# Mutating a nanobody against thermostable hemolysin

The target was thermostable hemolysin from Hyphomicrobiales.

Target sequence: MRVTIIPRNDDLRLRAEKLIAEVYARHYAARITTFPDTLVSRIGADNAIDCAAGLRFAADGFFSEVYLDAPVDVLLSALRRHPVRRGKIFEVTSLASRAPQLVGSFLRKIIACGEAAGFEWAVFTATAPLKALLERLNLPLAPLADADRSRVANPEAWGSYYTLAPRVYAVHRDGIGACMGRQARASAHG

Starting nanobody, numbered sequentially rather than by an antibody scheme: QVQLQESGGGLVQAGGSLRLSCAASGSISSILHDGWYRQAPGKQRELLASITYSGSTYYADSVKDRFTISRDNAKNTVYLQINSLKPEDTAVYYCNSLVILRNLDLEGYWGQGTQVTVSS

Backbone model:
Amino acid sequence: MRVTIIPRNDDLRLRAEKLIAEVYARHYAARITTFPDTLVSRIGADNAIDCAAGLRFAADGFFSEVYLDAPVDVLLSALRRHPVRRGKIFEVTSLASRAPQLVGSFLRKIIACGEAAGFEWAVFTATAPLKALLERLNLPLAPLADADRSRVANPEAWGSYYTLAPRVYAVHRDGIGACMGRQARASAHG
Amino acid sequence: QVQLQESGGGLVQAGGSLRLSCAASGSISSILHDGWYRQAPGKQRELLASITYSGSTYYADSVKDRFTISRDNAKNTVYLQINSLKPEDTAVYYCNSLVILRNLDLEGYWGQGTQVTVSS
């Protein structure tokens, strides 16, 4: 399925923001009113937005680092016992989908495009239900830290989000390539 | 559907400067992220600098005082100004881009590279 990007001053931008806000309100009673500068969307057959997410790059800073005790590239370098350069990391934020079965293919496409553009790691914060879904879809998650609500300025805007035990995770391109290859040749969700 | 073409490389004496260009052509709607890399013989490809859609920049520590990335949106061209060149800067320099195509698809691309050679 195709993934489209909606930077700014675009009718699709407003619709992607609406999807994110509605999904977070439905699942968490959250009031999300600000969005990353870069949004990507999955467009369904009827031109409806099925999925949306934010992308952040090293130059933007990574929101999930608010939960970490060291920069994410330092933590990943220690984990891999090999230098991980900050500019080769990107972050997926504000991930939203109309249906759970679409999340895996959407995230895989984003990460595959990142790999094609020279990125080696994707980082994101996921609640325990989302983490469990991604694991059932064979996405290899490396945990980095708990996402403690005390680390953000306005945790009440997130509603019940922090009761779902969110954690910061990372995914390496090699794990995605192996997973993507098997998924492309076998069943949709393996 | 998109081609990236680097230019501006060449032979230069130590202490000199070059301006590298990466022109993107094809069915482009937006360029979300541009990066400049280099690869010396026998070494791994190294990220030097990047610039986002909004104009925010990132530099590797090894080059942040000597290199400057910029972009001309009207020309779909990203530049790398490389100053105070040293023999260890000798490498093939590559650009890459994460783009939205006119058909709204997301794709990543690499250029073919331009040689920079710094004589001592």

Every structure and outcome here came from computational prediction, and none was measured in a laboratory.

## 1. Leu32Asn

In the starting binder, Leu32 of CDR1 rested against target Thr38. Changing it to asparagine was predicted to be deleterious, so the starting design remained the incumbent, the best so far. Asn32 touched target Ile5 instead, while binder Ser56 and Leu98 lost their contacts with target Ala59 and Phe57, respectively. The polar replacement may have loosened packing beyond its own site in this background.

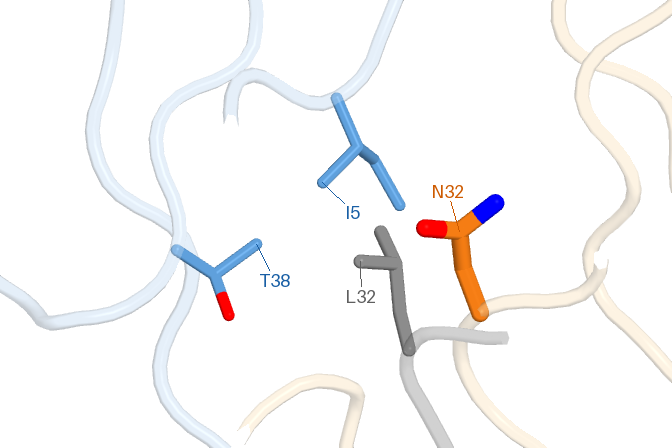
Leu32Asn, with the old side chain in gray, the new one in orange, and target Ile5 and Thr38 in blue. In every panel, a dashed line is a polar contact in that particular model; the text follows the consensus of the predictions, so the two can differ.

## 2. Tyr58Arg

Tyr58 in CDR2 lay across target Ala58, Ala59, Arg86 and Gly87. Arginine here was predicted to be strongly deleterious. It lost the Gly87 contact and placed a positive charge near target Arg86. The binder shifted, giving up interactions that included the salt bridge from its Asp105 to target Lys109. Charge repulsion and removal of the ring probably both contributed.

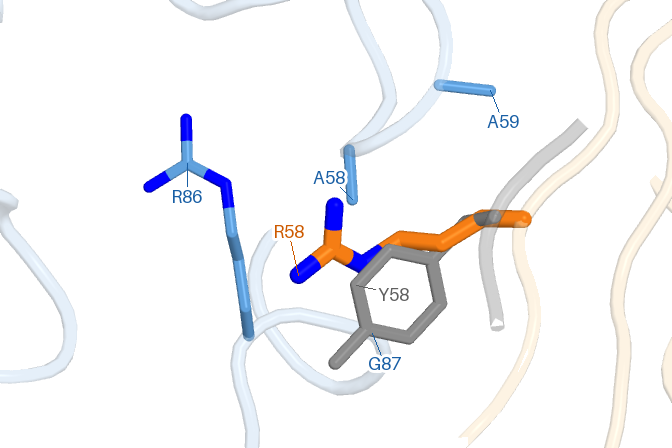
Tyr58Arg beside target Ala58, Ala59, Arg86 and Gly87.

## 3. His33Tyr

His33 of CDR1 sat against two aromatic target residues, Phe57 and Phe119. The prediction for tyrosine was strongly deleterious. The variant could not be placed reliably on the target, leaving no new contacts to examine. One possibility is that the longer, hydroxyl-bearing side chain did not fit the space histidine had occupied.

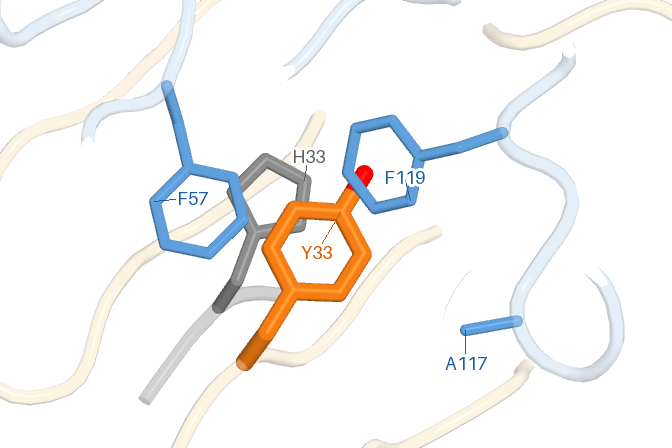
His33Tyr with target Phe57, Ala117 and Phe119.

## 4. Leu98Pro

This mutation replaced a CDR3 leucine that touched target Phe57, Cys113 and Ala117. It was predicted to be highly deleterious, and no dependable binding arrangement emerged. Proline lacks leucine's reach, restricts the backbone and has no amide hydrogen, so it could have both uncovered the hydrophobic patch and distorted the loop.

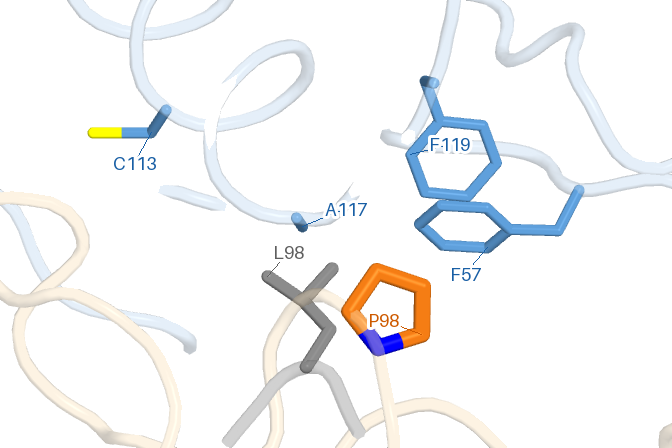
Leu98Pro near target Phe57, Cys113, Ala117 and Phe119.

## 5. Leu98Ile/Leu106Arg

Both CDR3 leucines contacted target Cys113, and Leu98 also reached target Phe57 and Ala117. Together the mutations were predicted to be strongly deleterious, with the binder's position left uncertain. A charge on a nonpolar surface is a plausible cause, but isoleucine's branching near the backbone might also have disturbed the fit.

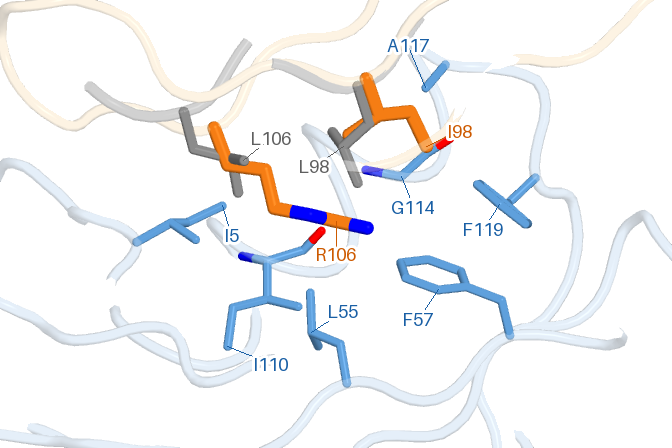
Leu98Ile/Leu106Arg overlaid on the incumbent's pose, with target Ile5, Leu55, Phe57, Ile110 and Ala117.

## 6. His33Val/Ile100Phe

Binder His33 met target Phe57 and Phe119, whereas Ile100 in CDR3 had no consistent partner. This pair came out as strongly deleterious in the prediction, which gave no trustworthy complex. Valine may have been too short to replace the histidine ring, although the added phenylalanine could not be cleared of blame.

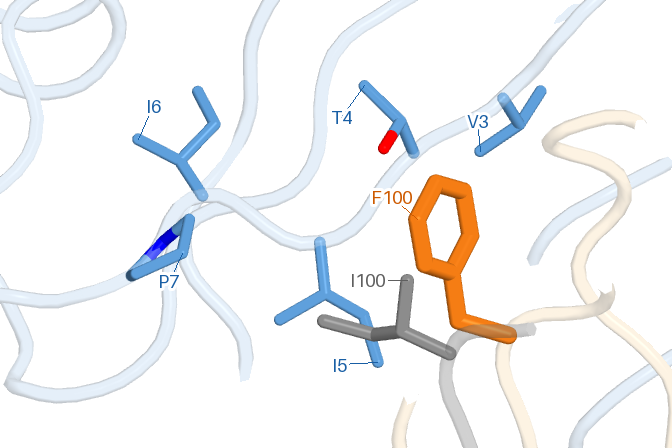
Ile100Phe alongside target residues Val3 through Pro7.

## 7. Tyr58Arg/Ile100Leu/Leu106Asn

Binder Tyr58 covered the target patch around Ala59 and Arg86, Leu106 touched target Cys113, and Ile100 made no lasting contact. The triple mutation was predicted to be severely deleterious, and its placement was unresolved. Tyr58Arg had already been damaging alone, and losing a hydrophobic side chain at position 106 may have compounded the harm.

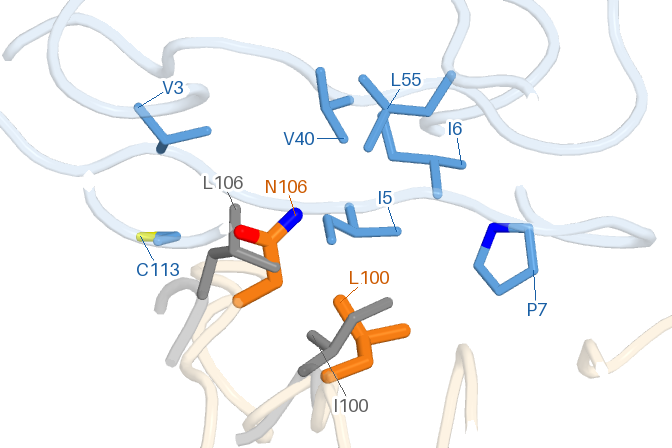
Leu106Asn and Ile100Leu overlaid on the incumbent's pose, with target Val3, Ile5, Pro7 and Cys113.

## 8. Ser30Met/Ser56Tyr/Asn103Gln

Ser56 in CDR2 touched target Ala59, while neither Ser30 in CDR1 nor Asn103 in CDR3 engaged the target steadily. Enlarging all three had a strongly deleterious predicted effect. With no reliable model of the complex, contacts could not explain the result or single out a mutation.

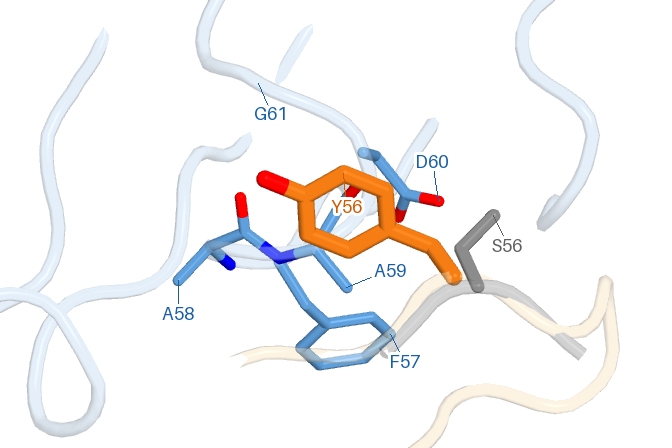
Ser56Tyr overlaid on the incumbent's pose, beside target residues Phe57 through Gly61.

## 9. Tyr53Val/Leu104Ile/Tyr109Trp

Tyr53 of CDR2 leaned on target Pro7 and hydrogen-bonded to target Arg8. In CDR3, Leu104 grazed target Arg2, Val3 and Leu12, and Tyr109 grazed target Ala116. The variant was predicted to be deleterious.

Val53 now touched target Ile5, and Trp109 remained peripheral. Ile104 lay along target Arg2 to Thr4, pairing its backbone with that of Val3. These gains may not have repaid the loss of Tyr53's contacts. The hydrogen bond from framework Tyr37 to the backbone of target Gly118 also disappeared.

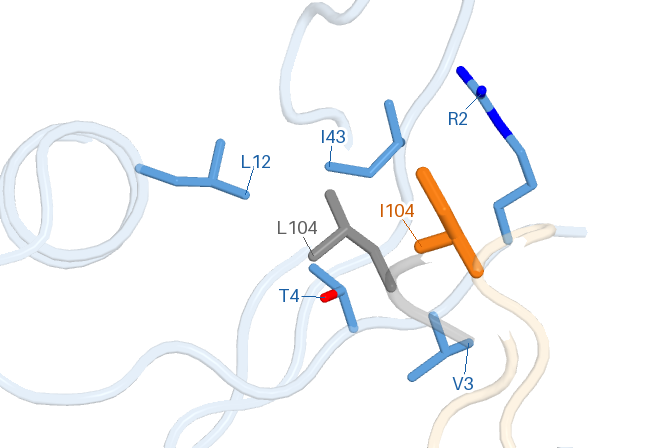
Leu104Ile with target Arg2, Val3, Thr4 and Leu12.

## 10. Tyr58His/Ser97Tyr

Here the binder tyrosine spanning target Ala58, Ala59, Arg86 and Gly87 changed along with CDR3 Ser97, which only brushed target Ala117. The predicted effect was deleterious. His58 kept the alanine contacts but no longer reached Arg86 or Gly87, and Tyr97 still hardly met the target. Reduced coverage by the smaller ring is a reasonable explanation, though neither mutation was tested alone.

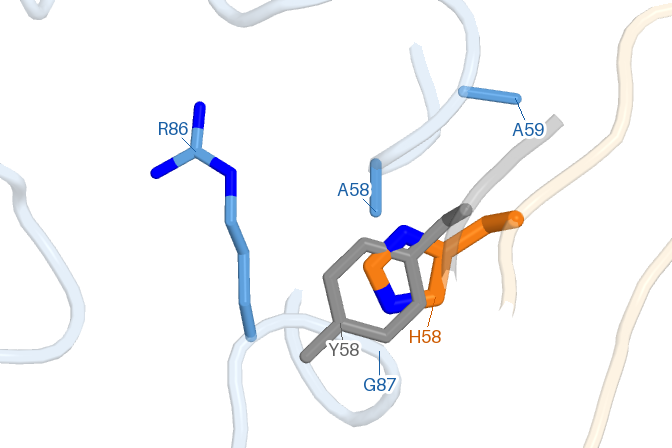
Tyr58His against target Ala58, Ala59, Arg86 and Gly87.

## 11. Ser30Val/Ile100Tyr

Neither Ser30 nor Ile100 of the binder had a stable target contact. Their replacement was predicted to be strongly deleterious. Yet Val30 reached target Ile5, and Tyr100 lay along target Val3 to Ile5, hydrogen-bonding to the backbone of Thr4 and Ile5. Binder Tyr37 lost its bond to target Gly118, but the contacts did not account for so large a decline. Added contacts did not guarantee a better design.

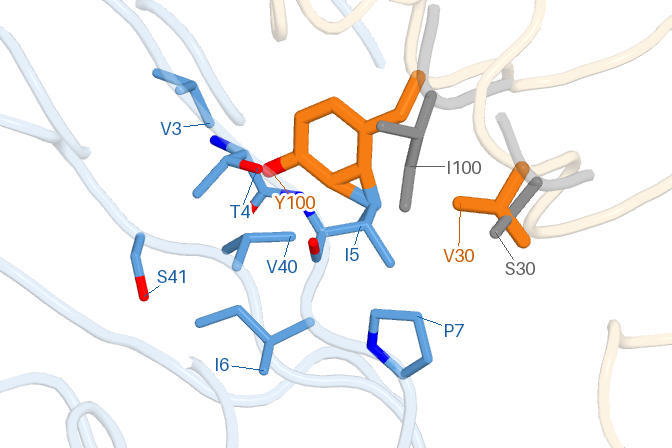
Ser30Val/Ile100Tyr near target residues Val3 through Pro7.

## 12. Asn96Met/Asn103Trp/Leu104Phe

Within CDR3, Asn96 hydrogen-bonded to the backbone of target Ala117, Asn103 had no regular partner, and Leu104 skimmed target Arg2, Val3 and Leu12. A strongly deleterious prediction followed. Met96 touched Ala117 without the hydrogen bond, and binder Tyr37 lost its bond to target Gly118. Trp103 scarcely reached target Arg2, while Phe104 contacted target Arg2 and Thr4 and paired with the Val3 backbone. The extra hydrophobic bulk was perhaps a poor exchange for the lost polar interactions.

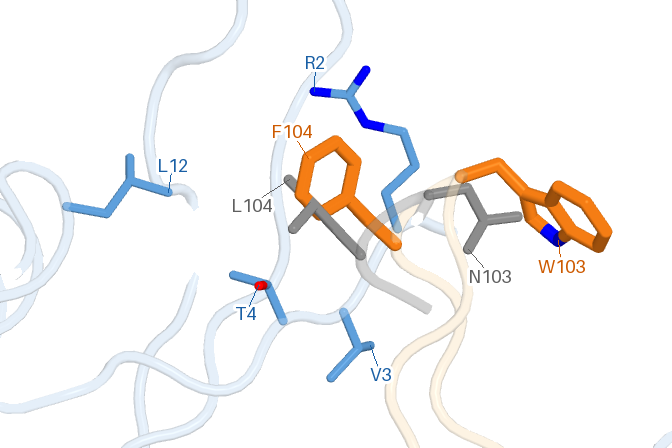
Asn103Trp and Leu104Phe with target Arg2, Val3, Thr4 and Leu12.

## 13. His33Phe

Phenylalanine replaced the CDR1 histidine lying against target Phe57 and Phe119. This was predicted to be deleterious, though less so than tyrosine. Phe33 retained both aromatic partners, and binder Ser54 gained a hydrogen bond to target Asp37. However, the links from binder Tyr37 to target Gly118 and from binder Asp105 to target Lys109 were lost. Across the substitutions tried, the site seemed to prefer histidine's compact, polar ring.

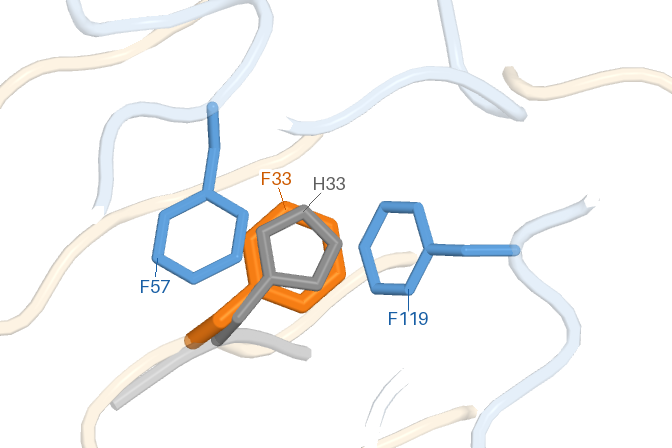
His33Phe beside target Phe57 and Phe119.

## 14. Ser30Arg/Ile100Asn/Leu104Gly

Binder Ser30 and Ile100 lacked steady partners, and Leu104 made only glancing contact with target Arg2, Val3 and Leu12. The combination was predicted to be beneficial and became the incumbent.

Arg30 formed a salt bridge with target Asp10, rested on target Ile5 and Pro7, and hydrogen-bonded to the Ile5 backbone. Asn100 bonded to target Thr4 and to that same backbone, while Gly104 made a main-chain hydrogen bond with target Val3. Polar groups probably suited the exposed backbone of this strand and the nearby acid. No single mutation could take the credit, and similar pairing at position 104 had appeared in unsuccessful variants.

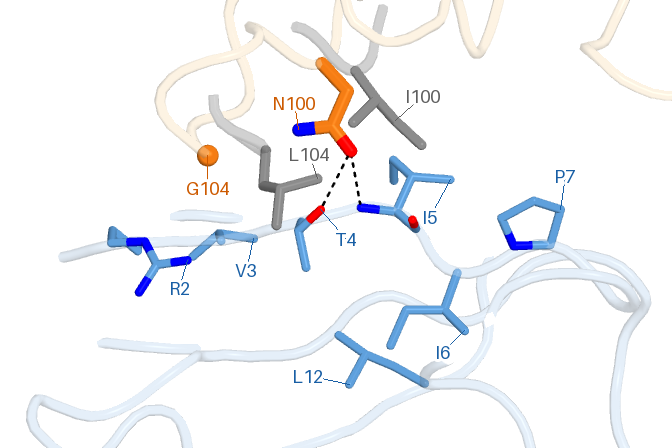
Ile100Asn and Leu104Gly along target residues Arg2 through Pro7.

## 15. Ser56Lys

In the new incumbent, CDR2 Ser56 touched target Ala59. Lysine was predicted to be beneficial and was carried forward. It preserved that contact and added salt bridges to target Asp37 and Asp60. Because the mutation stood alone, the gain belonged to it, most likely because a long, positive side chain could reach acids that serine could not.

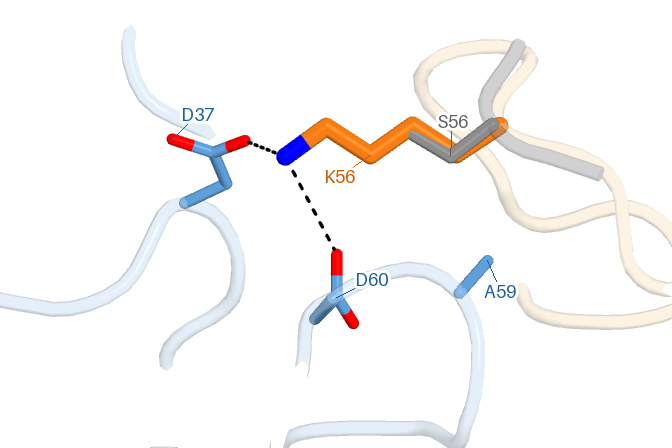
Ser56Lys with target Asp37, Ala59 and Asp60.

## 16. Leu32Asn/Val99Leu

Binder Leu32 by now contacted target Ile5, Thr38 and Phe57, while CDR3 Val99 had no persistent target contact. The prediction was beneficial, and both mutations joined the incumbent.

Asn32 kept only the Ile5 contact, and Leu99 still had no steady partner. Binder Leu98 gained contacts with target Ile5 and Phe57, and binder Ser54 bonded to target Asp37. Binder Asn100 lost some strand contacts, and the bond from Tyr37 to target Gly118 vanished, suggesting that it was dispensable. Since Leu32Asn alone had been deleterious in the starting design, either Val99Leu or the intervening mutations probably changed the balance.

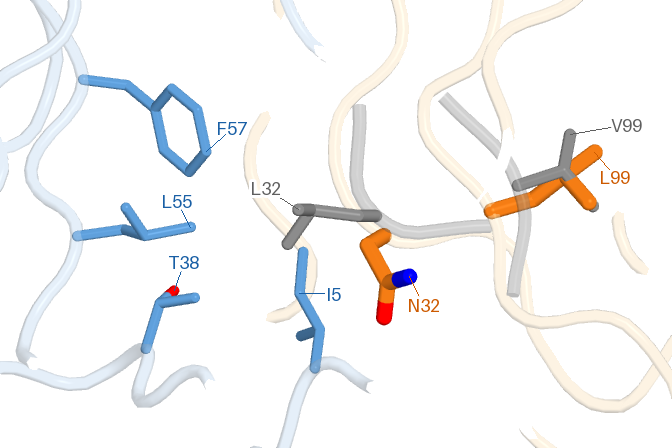
Leu32Asn/Val99Leu near target Ile5, Thr38, Leu55 and Phe57.

## 17. Arg30Leu/Asn32Val/Gly108Phe

Binder Arg30 engaged target Asp10, Pro7 and the Ile5 backbone, and Asn32 touched target Ile5. Gly108 in CDR3 lay at the fringe of target Cys113, Ala116 and Ala117. These hydrophobic replacements were predicted to be strongly deleterious and were not kept.

Leu30 touched Ile5 and Pro7 but made neither the salt bridge nor the hydrogen bond, and Val32 stayed on Ile5. Phe108 settled against Ala116 and Ala117, while binder Leu98 lost target Ile5, Cys113 and Ala117. Both the missing polar anchor and the disturbance of Leu98 plausibly mattered.

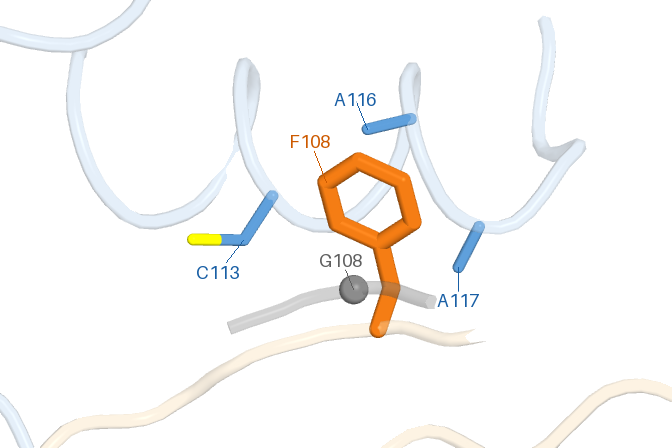
Gly108Phe beside target Cys113, Ala116 and Ala117.

## 18. Tyr58Phe/Asp105Glu/Tyr109Trp

Binder Tyr58 covered its usual patch and now also hydrogen-bonded to the backbone of target Gly87. Asp105 engaged target Arg2, the Val3 backbone and Lys109, while Tyr109 brushed target Ala116. The variant was predicted to be neutral, so the incumbent stayed.

Phe58 preserved the packing without the hydrogen bond, Glu105 reproduced aspartate's interactions, and Trp109 only skimmed target Ala116 and Arg185. Binder Glu107 lost its salt bridge to target Lys109. The result suggested that the ring at 58 and the charge at 105 mattered more than the exact residues.

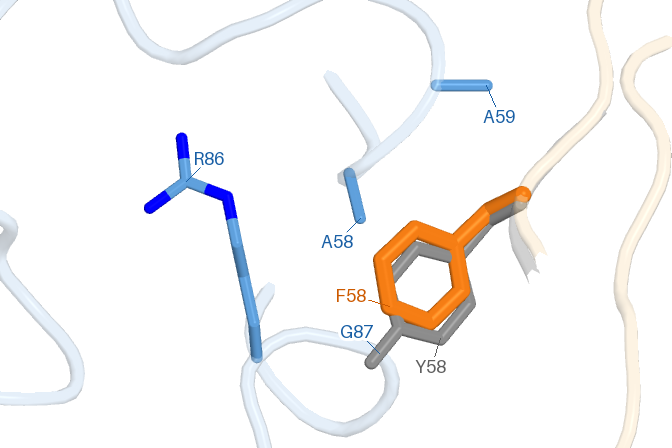
Tyr58Phe with target Ala58, Ala59, Arg86 and Gly87.

## What the target wants from a binder

The best design was variant 16, which carried Ser30Arg/Leu32Asn/Ser56Lys/Val99Leu/Ile100Asn/Leu104Gly. It was predicted to be far better than the start, with a confidently modelled interface.

Final sequence: QVQLQESGGGLVQAGGSLRLSCAASGSISRINHDGWYRQAPGKQRELLASITYSGKTYYADSVKDRFTISRDNAKNTVYLQINSLKPEDTAVYYCNSLLNLRNGDLEGYWGQGTQVTVSS

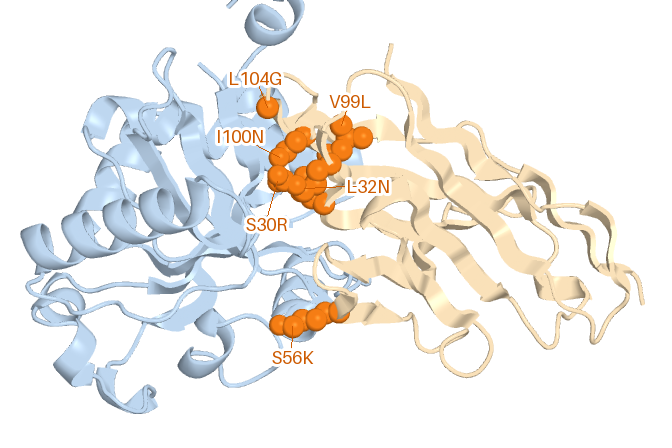
The whole final complex, with the target pale blue, the binder pale orange, and side chains that differ from the start as orange spheres.

The predictions favored a closely fitted core, with binder His33 against target Phe57 and Phe119, and leucines at binder positions 98 and 106 on the nonpolar surface around target Ile5 and Cys113. Binder position 58 did best with tyrosine or phenylalanine, and Asn96 supplied a hydrogen bond to the backbone of target Ala117.

Around that core, they favored complementary charges: binder Arg30 for target Asp10, Lys56 for target Asp37 and Asp60, and an acid at 105 for target Lys109. Along the target strand from Arg2 to Ile5, the preferred design used hydrogen bonds from Asn100 and the CDR3 backbone, with glycine at 104.

The predictions disfavored a positive charge beside target Arg86, larger rings at binder position 33 and proline at 98. Combinations that made position 106 polar, or put bulky aromatics at 100, 103, 104 or 108, also fared poorly, although those mutations were never tested singly.